# Nanobody mutants against an Acinetobacter DUF4424 protein

The target was a DUF4424 domain-containing protein from an unclassified Acinetobacter.

Target sequence: MKILNTLLFASLSVMSSFAAAQNFADGAKMVRYESLQDGSKSHVEYSYFYDDMEGEALQIKLLGPNRPNQLTGKVFGAVPHSPMAEDDAAEFRKMLKKLGISKASLDSGCHFKGRAQLEIIELEEWANHYDTDGNTAKIALDNIAIEKAPIYKCDGQGGLNR

Starting nanobody, numbered sequentially rather than by an antibody scheme: QVQLQESGGGLVQAGGSLRLSCAASGSTISTYLVGWYRQAPGKQRELVAVIKGDGTLYADSVKGRFTISRDNAKNTVYLQMDSLRPEDTAVYYCNARRSPSSPIQYWGQGTQVTVSS

Modelled complex:
Amino acid sequence: MKILNTLLFASLSVMSSFAAAQNFADGAKMVRYESLQDGSKSHVEYSYFYDDMEGEALQIKLLGPNRPNQLTGKVFGAVPHSPMAEDDAAEFRKMLKKLGISKASLDSGCHFKGRAQLEIIELEEWANHYDTDGNTAKIALDNIAIEKAPIYKCDGQGGLNR
Amino acid sequence: QVQLQESGGGLVQAGGSLRLSCAASGSTISTYLVGWYRQAPGKQRELVAVIKGDGTLYADSVKGRFTISRDNAKNTVYLQMDSLRPEDTAVYYCNARRSPSSPIQYWGQGTQVTVSS
């Protein structure tokens, strides 16, 4: 039946989401995409690094499949989706561990880089703001699959290319 | 660890004013990006105002009516809300993070603001 094949295709291919936009006085715009939470995953490249001014950072680049397709290639700061958690730092440590990153000292100019499949619960994307570092993704911690184990590199490339 | 406690919510008539406070403990928040968010029943949470250093950002819906400020000596961020409208009714949350890209965020438990017509 074509209906059964459609359900299999949807479970394999896209994060289904609702989008809502918010405008700001300086002309900036933020769009929030909320997942239907059907367990669908996106393939991502990720980088964990230390910024001397801002501290620890985890970035993901969406490789797909994504809906809408325009999200493919975009970079977000990854945070744990923990709606009842009281300790976001502990949840972040749990997320790193699930991504194959053991706690280790990070030298300036070094990072752990890998690939994974992640269920993305929510995205916030900023436009028309000169500082797009506000892009964030909330990640389900119970649905992480590592594709390529993280490699520690000291090449001066802390973040992901946008 | 940063812990945030909101206060100052309540019931107010349209056209009235309230001042919300976000008191921080466990670390100094003077260099943090601190924001006020609000969520009405059945609606998505929206960003109201943000302060980092001397910079501020306001949602269009509140510009000119709301003012975010910081008192570093008290480790507290304020949201002065003037000319309140019924559509400002929501639970207001304080949020702090070191940068827009930081994955670690701290949230308060929220304070209810109710604006009657």

All structures and binding effects described here were computed, not measured.

## Y58F/R98K/P103V

The first mutant combined Y58F in the nanobody's CDR2 with R98K and P103V in CDR3. The starting design, which served as the baseline, could not be placed reliably on the target, so the original residues had no known contacts.

As far as binding the target went, Y58F/R98K/P103V was predicted to be detrimental. The mutant had no dependable pose either, leaving the decline unexplained, and the baseline stayed as it was.

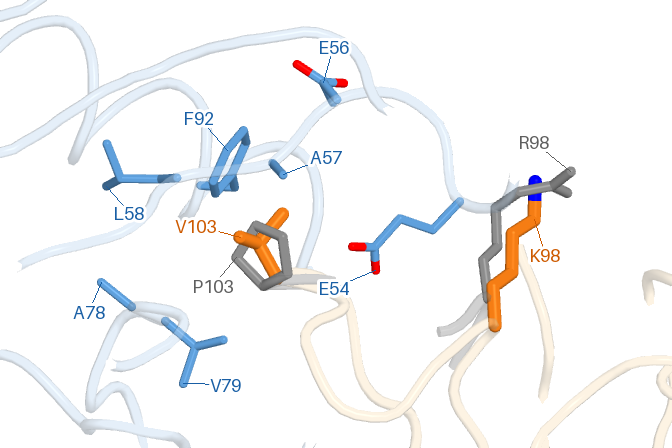
Binder mutations P103V and R98K with target residues including E54, A57 and F92, with old side chains in gray, new ones in orange and the target's in blue. In every panel, a dashed line is a polar contact in that particular model; the text follows the consensus of the predictions, so the two can differ.

## A59P/S99T/P100D

This mutant put a proline into CDR2 and, in CDR3, exchanged a serine for threonine and a proline for aspartate. The partners of the old residues were again unknown.

The prediction for A59P/S99T/P100D on the target was a probable impairment. No clear binding mode emerged to show which mutation was responsible, and none was kept.

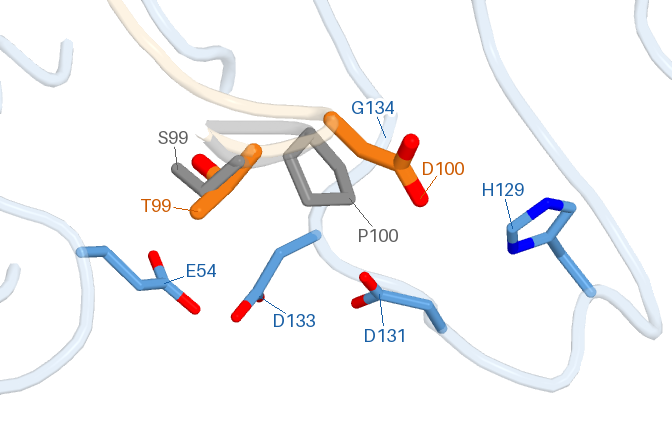
Binder mutations P100D and S99T with target E54, H129, D131, D133 and G134.

## I29V/R98K/S99Y

I29V trimmed a CDR1 side chain, R98K retained a positive charge in CDR3, and S99Y added an aromatic ring beside it. No contacts could be assigned to the residues they replaced.

I29V/R98K/S99Y seemed to help predicted binding greatly. The nanobody now took up a defined pose, with its Y99 lying against target E54, while its V29 and K98 made no consistent contact. The tyrosine may have given CDR3 a broad surface to rest on the glutamate's carbon chain, but it was not tested alone. All three mutations entered the baseline.

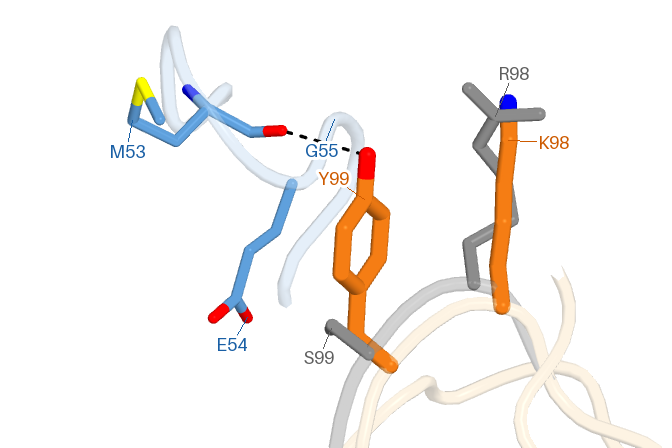
Binder mutations S99Y and R98K with target M53, E54 and G55.

## P100R

P100R put a long, positively charged side chain into CDR3, where the proline had only grazed target D133, G134 and T136.

The computed effect of P100R on binding was strongly negative. The mutant no longer settled on the target. Arginine might have seemed a good partner for target D133, but proline restricts the backbone, and its part in shaping the loop may have mattered more. The baseline kept P100.

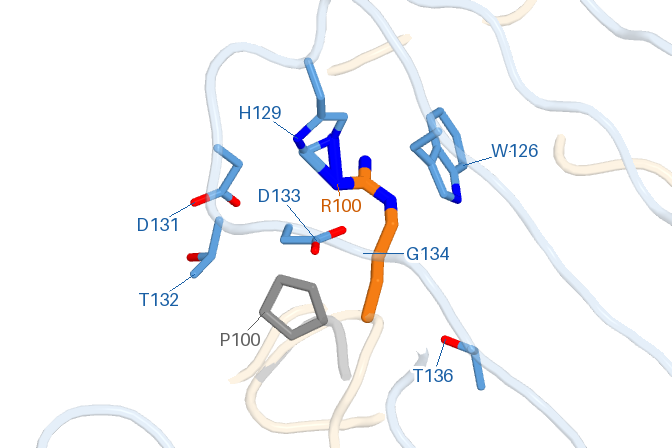
Binder mutation P100R with target residues including D131, D133, G134 and T136.

## T28S

T28S removed a methyl group from a CDR1 residue that had no lasting contact with the target.

For predicted binding, T28S was about neutral. The serine made no regular contact either, as seemed reasonable for a conservative change outside the interface. It was not carried forward.

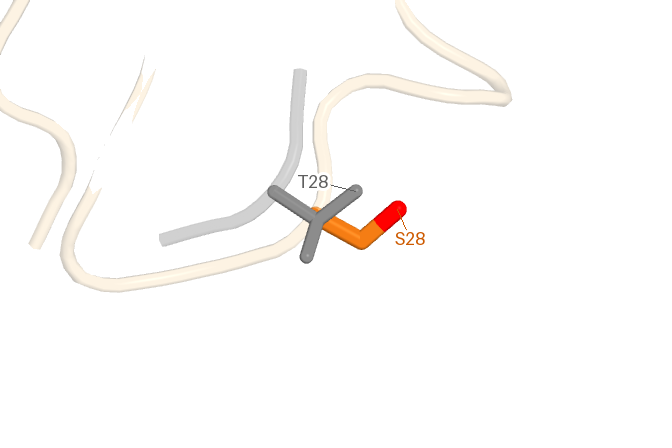
Binder mutation T28S, with no target residue near enough to draw.

## Y58M/A59T/P103V

This mutant changed three contacting residues. Binder Y58 had formed a backbone-to-backbone hydrogen bond with target A25, while binder A59 and P103 had rested on target F24 and F92, respectively.

Modelled on the target, Y58M/A59T/P103V amounted to a probable large impairment. No reliable pose remained. A backbone bond does not itself require tyrosine, but changing neighbouring side chains could have shifted that stretch of CDR2 while the loss of proline loosened CDR3. These effects could not be separated, and the mutant was dropped.

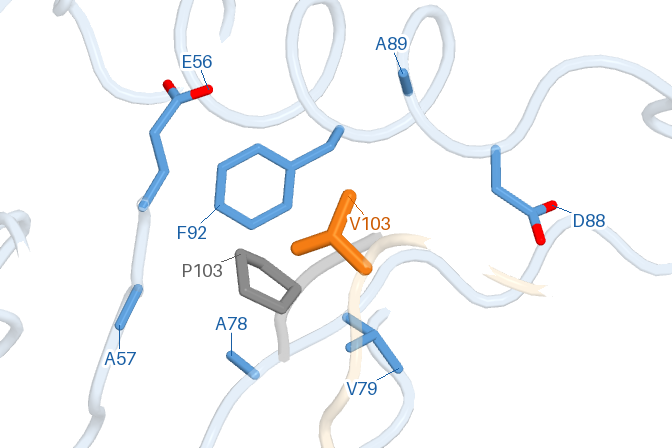
Binder mutation P103V with target residues including A57, V79, A89 and F92.

## A59L/P103V

Here leucine replaced the binder alanine that touched target F24, and valine replaced the proline against target F92.

A59L/P103V seemed to hurt binding in the prediction. Binder V103 still met target F92, but binder L59 lay against target Q22 instead of F24. Nearby, binder L57 lost its contact with target D26, and binder D60 lost its hydrogen bond to the backbone of target A25. The branched leucine may have disturbed this stretch, although P103V could also have contributed. Neither was kept.

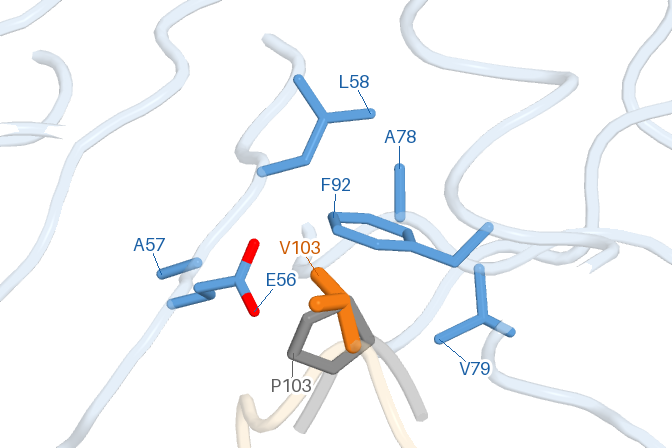
Binder mutation P103V with target residues including E56, A57, V79 and F92.

## V50W/G55S

V50W introduced a large indole ring into CDR2, and G55S added a small polar side chain. Neither original residue had been in steady contact with the target.

The predicted effect of V50W/G55S on binding was positive. Binder W50 reached target W126, and framework W107 gained a contact with target D87, while binder S55 did not engage the target. Aromatic packing across a gap that valine could not span was the likeliest explanation, though an effect of serine on loop shape was not excluded. Both mutations joined the baseline.

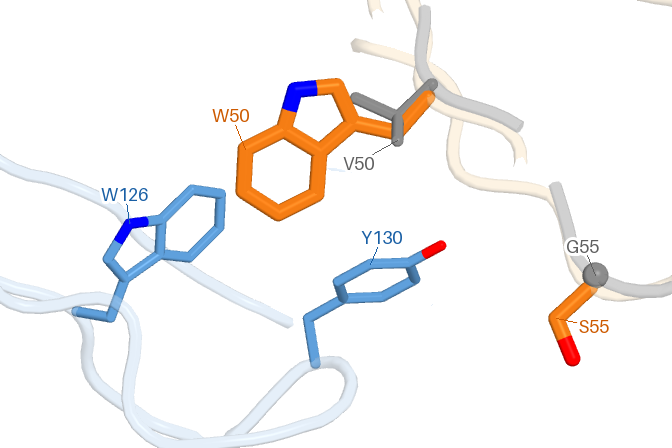
Binder mutations V50W and G55S with target W126 and Y130.

## S55R/L57V

S55R placed a positive charge at a CDR2 position with no regular partner. L57V shortened a leucine that had been nestled against target F24, D26 and W126.

As far as binding went, S55R/L57V was predicted to be highly detrimental. The binding mode became uncertain. Valine may have been too short to bridge the target's aromatic rings, or arginine may have been poorly tolerated in the CDR2 turn. The baseline was unchanged.

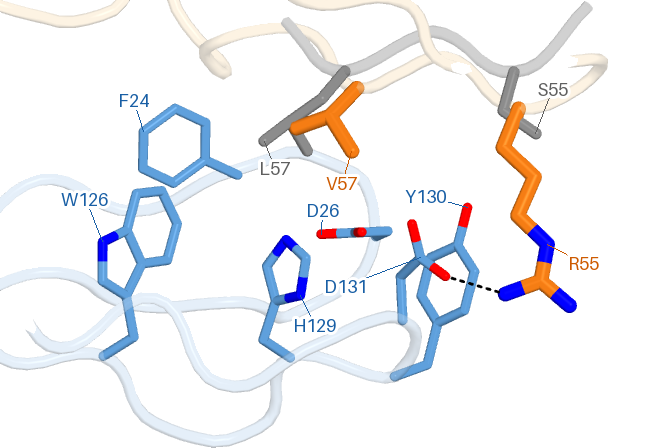
Binder mutations L57V and S55R with target residues including F24, D26, W126 and Y130.

## S55K/P103V

This mutant put lysine in place of the non-contacting binder S55, and valine in place of binder P103, which had sat against target E56, A57 and F92.

The computed verdict on S55K/P103V was a probable severe impairment. The nanobody could no longer be positioned with confidence, so contacts offered no explanation. Every mutant containing P103V had fared worse, which cast suspicion on it without clearing the lysine. Both were discarded.

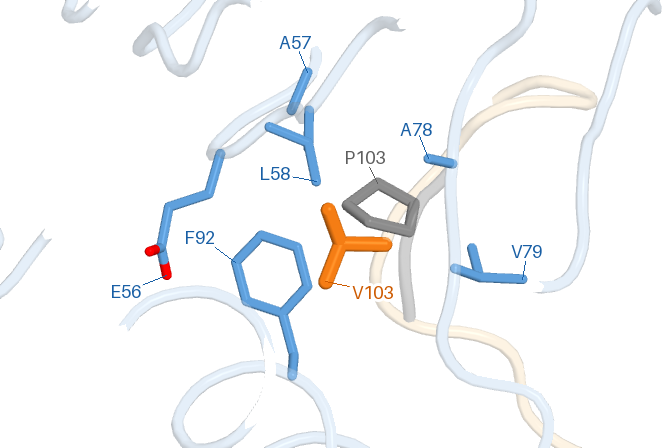
Binder mutation P103V with target E56, A57, L58, A78, V79 and F92.

## S55Q/L57Y/Y99V

S55Q and L57Y enlarged two CDR2 side chains, and Y99V removed a ring from CDR3. Binder S55 had lacked a partner, whereas binder L57 had touched target F24, D26 and W126. Binder Y99 had leaned on target E54 and hydrogen-bonded to the backbone of target E56.

S55Q/L57Y/Y99V seemed to hurt modelled binding badly, and no well-defined complex was obtained. Valine lacks both the reach and the hydroxyl of tyrosine, and a ring at binder position 57 may have crowded the site that leucine fitted. No single mutation could be blamed, and none was retained.

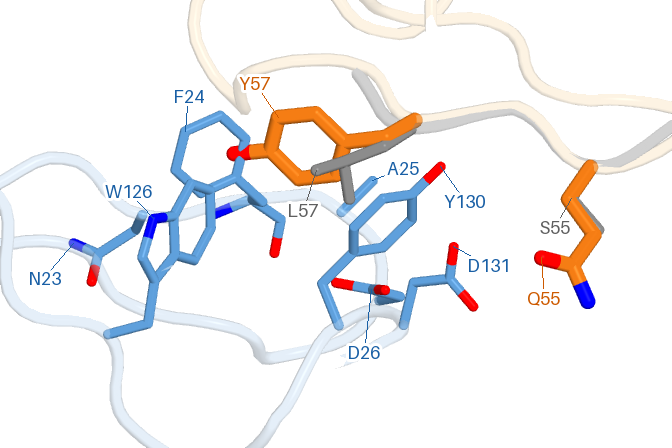
Binder mutations L57Y and S55Q, laid onto the baseline's pose, with target residues including F24, D26, W126 and Y130.

## A59Y

A59Y replaced the small CDR2 side chain that touched target F24 with a phenol ring.

The effect of A59Y on predicted binding was positive. Binder Y59 held on to target F24 and also covered target Q22. The flat ring apparently spanned both residues, whereas alanine had met only the phenylalanine and leucine only the glutamine. As the sole change, A59Y could be credited with the gain, and it became part of the baseline.

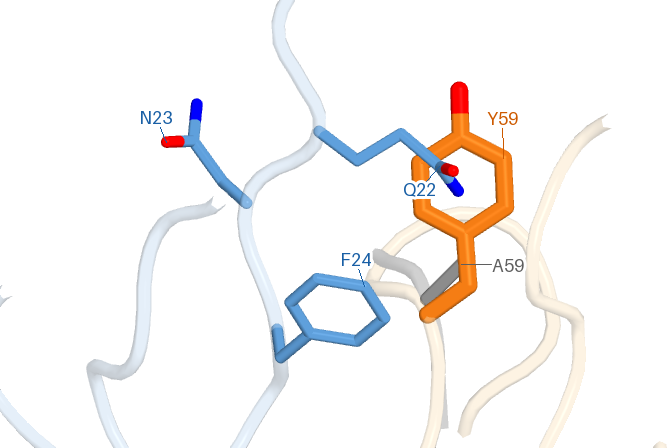
Binder mutation A59Y with target Q22, N23 and F24.

## Y59K

Y59K exchanged the ring lying across target Q22 and F24 for a flexible, positively charged chain.

Where binding was concerned, Y59K was computed to be very detrimental. The nanobody lost its defined placement, suggesting that length alone was not enough here. Lysine has no flat face to offer target F24, and its charge may have been costly to bury. The baseline kept Y59.

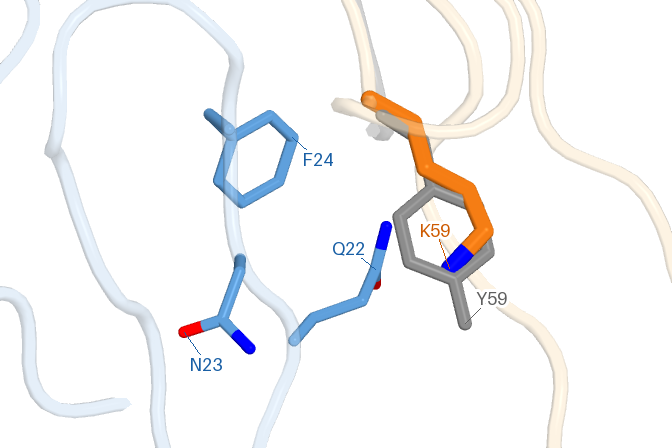
Binder mutation Y59K with target Q22, N23 and F24.

## S101L/P103Y

Both mutations added bulk to CDR3. Binder S101 had hydrogen-bonded to the backbone of target D133, and binder P103 had fitted against target A57 and F92.

For S101L/P103Y on the target, the prediction was a probable major impairment. Binder L101 touched target E54 and G134, with a backbone hydrogen bond to that glutamate, and binder Y103 met target E56, A89 and F92. However, the bond to target D133 disappeared, as did the bond from binder Y99 to target E56 and the contacts of binder Q1 with target D88. The larger residues probably reseated the loop at the expense of its existing hydrogen bonds. The mutant was set aside.

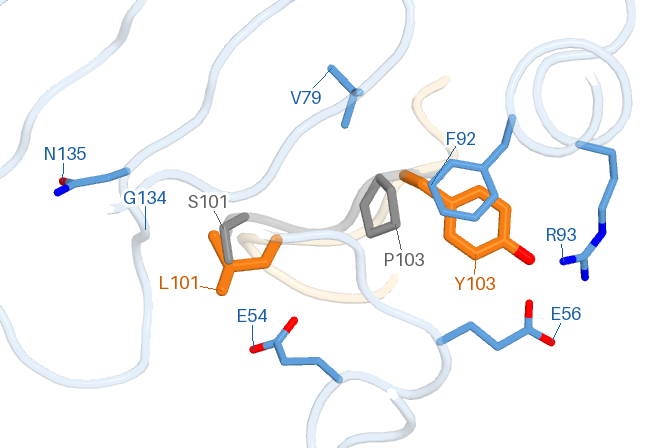
Binder mutations P103Y and S101L with target residues including E54, E56, F92 and G134.

## Y59D

Y59D put a short, acidic side chain in place of the tyrosine covering target Q22 and F24.

Y59D seemed to hurt predicted binding. Binder D59 hydrogen-bonded to target Q22 and still touched target F24, while binder Q1 lost its hold on target D88, a distant change with no evident cause. The new hydrogen bond apparently did not make up for the ring's packing surface, and Y59 stayed.

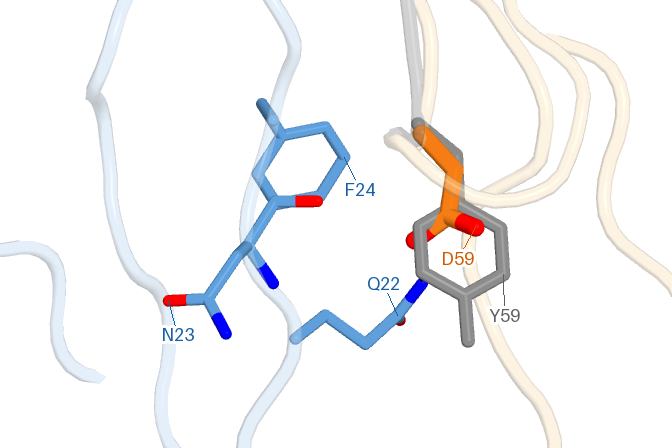
Binder mutation Y59D with target Q22, N23 and F24.

## Y59A/K98R

This mutant restored two starting residues. Binder Y59 had spanned target Q22 and F24, while binder K98 had only brushed target E54.

The modelled effect of Y59A/K98R on binding was negative. Binder A59 reached only target F24. Binder R98 formed a hydrogen bond to the backbone of target E54 and binder W107 picked up target A85, but binder Q1 again parted from target D88. Given the earlier gain from A59Y alone, losing the ring was the likely cause, and the effect of K98R remained unresolved. Neither reversion was adopted.

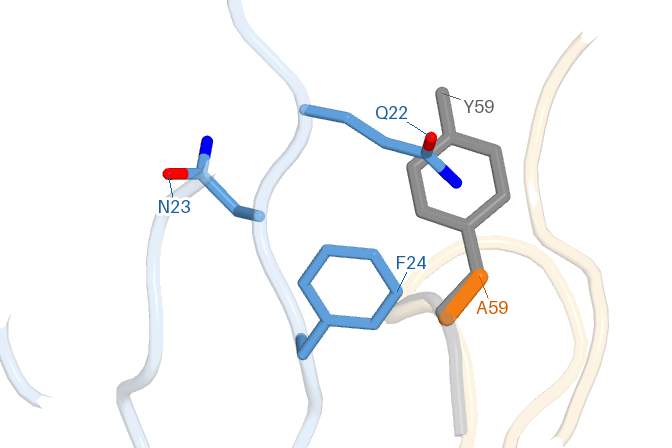
Binder mutation Y59A with target Q22, N23 and F24.

## I29V/V50W/G55S/A59Y/R98K/S99Y

The best design overall carried these six mutations. It had a confidently modelled interface and was predicted to bind far better than the starting nanobody.

Final sequence: QVQLQESGGGLVQAGGSLRLSCAASGSTVSTYLVGWYRQAPGKQRELVAWIKGDSTLYYDSVKGRFTISRDNAKNTVYLQMDSLRPEDTAVYYCNARKYPSSPIQYWGQGTQVTVSS

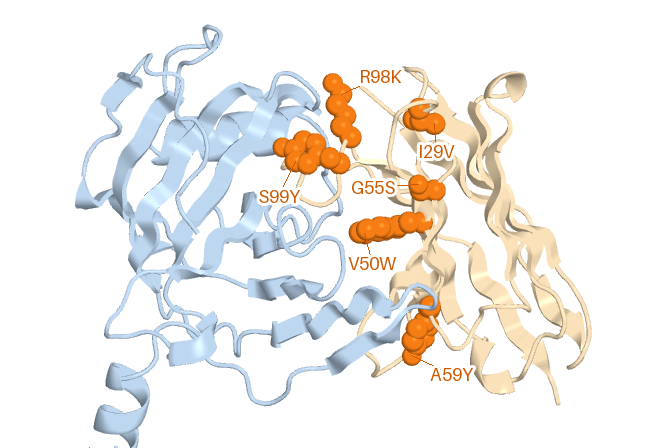
The whole final complex, with the target in pale blue, the binder in pale orange and the side chains that differ from the start as orange spheres.

The predictions favored aromatic and hydrophobic CDR2 side chains against target F24, W126 and Y130. The clearest case was tyrosine at binder position 59, which outperformed alanine, aspartate and lysine in single mutations. Binder W50 and L57 completed this patch, although both positions were only changed alongside others. Binder Y58 and D60 added backbone pairing with target A25 and N23, and framework L47 also lay against target F24 and W126.

In CDR3, the favored arrangement had tyrosine at 99 against target E54 and E56, proline at 100, and a small hydrogen-bonding residue at 101 by target D133. Binder P103 and I104 supplied nonpolar surface against target F92, while binder Q1, Y106 and W107 met the nearby target loop at D87 and D88.

The predictions argued most directly against a charged residue at binder position 59 and arginine at 100. Mutants that replaced binder L57 or P103, or put a long polar side chain at 55, also always fared worse, though none of those mutations was tested alone. Overall, the predictions favored adding flat rings where small residues fell short of the target, while preserving the CDR3 prolines and the hydrogen bonds to the target's backbone.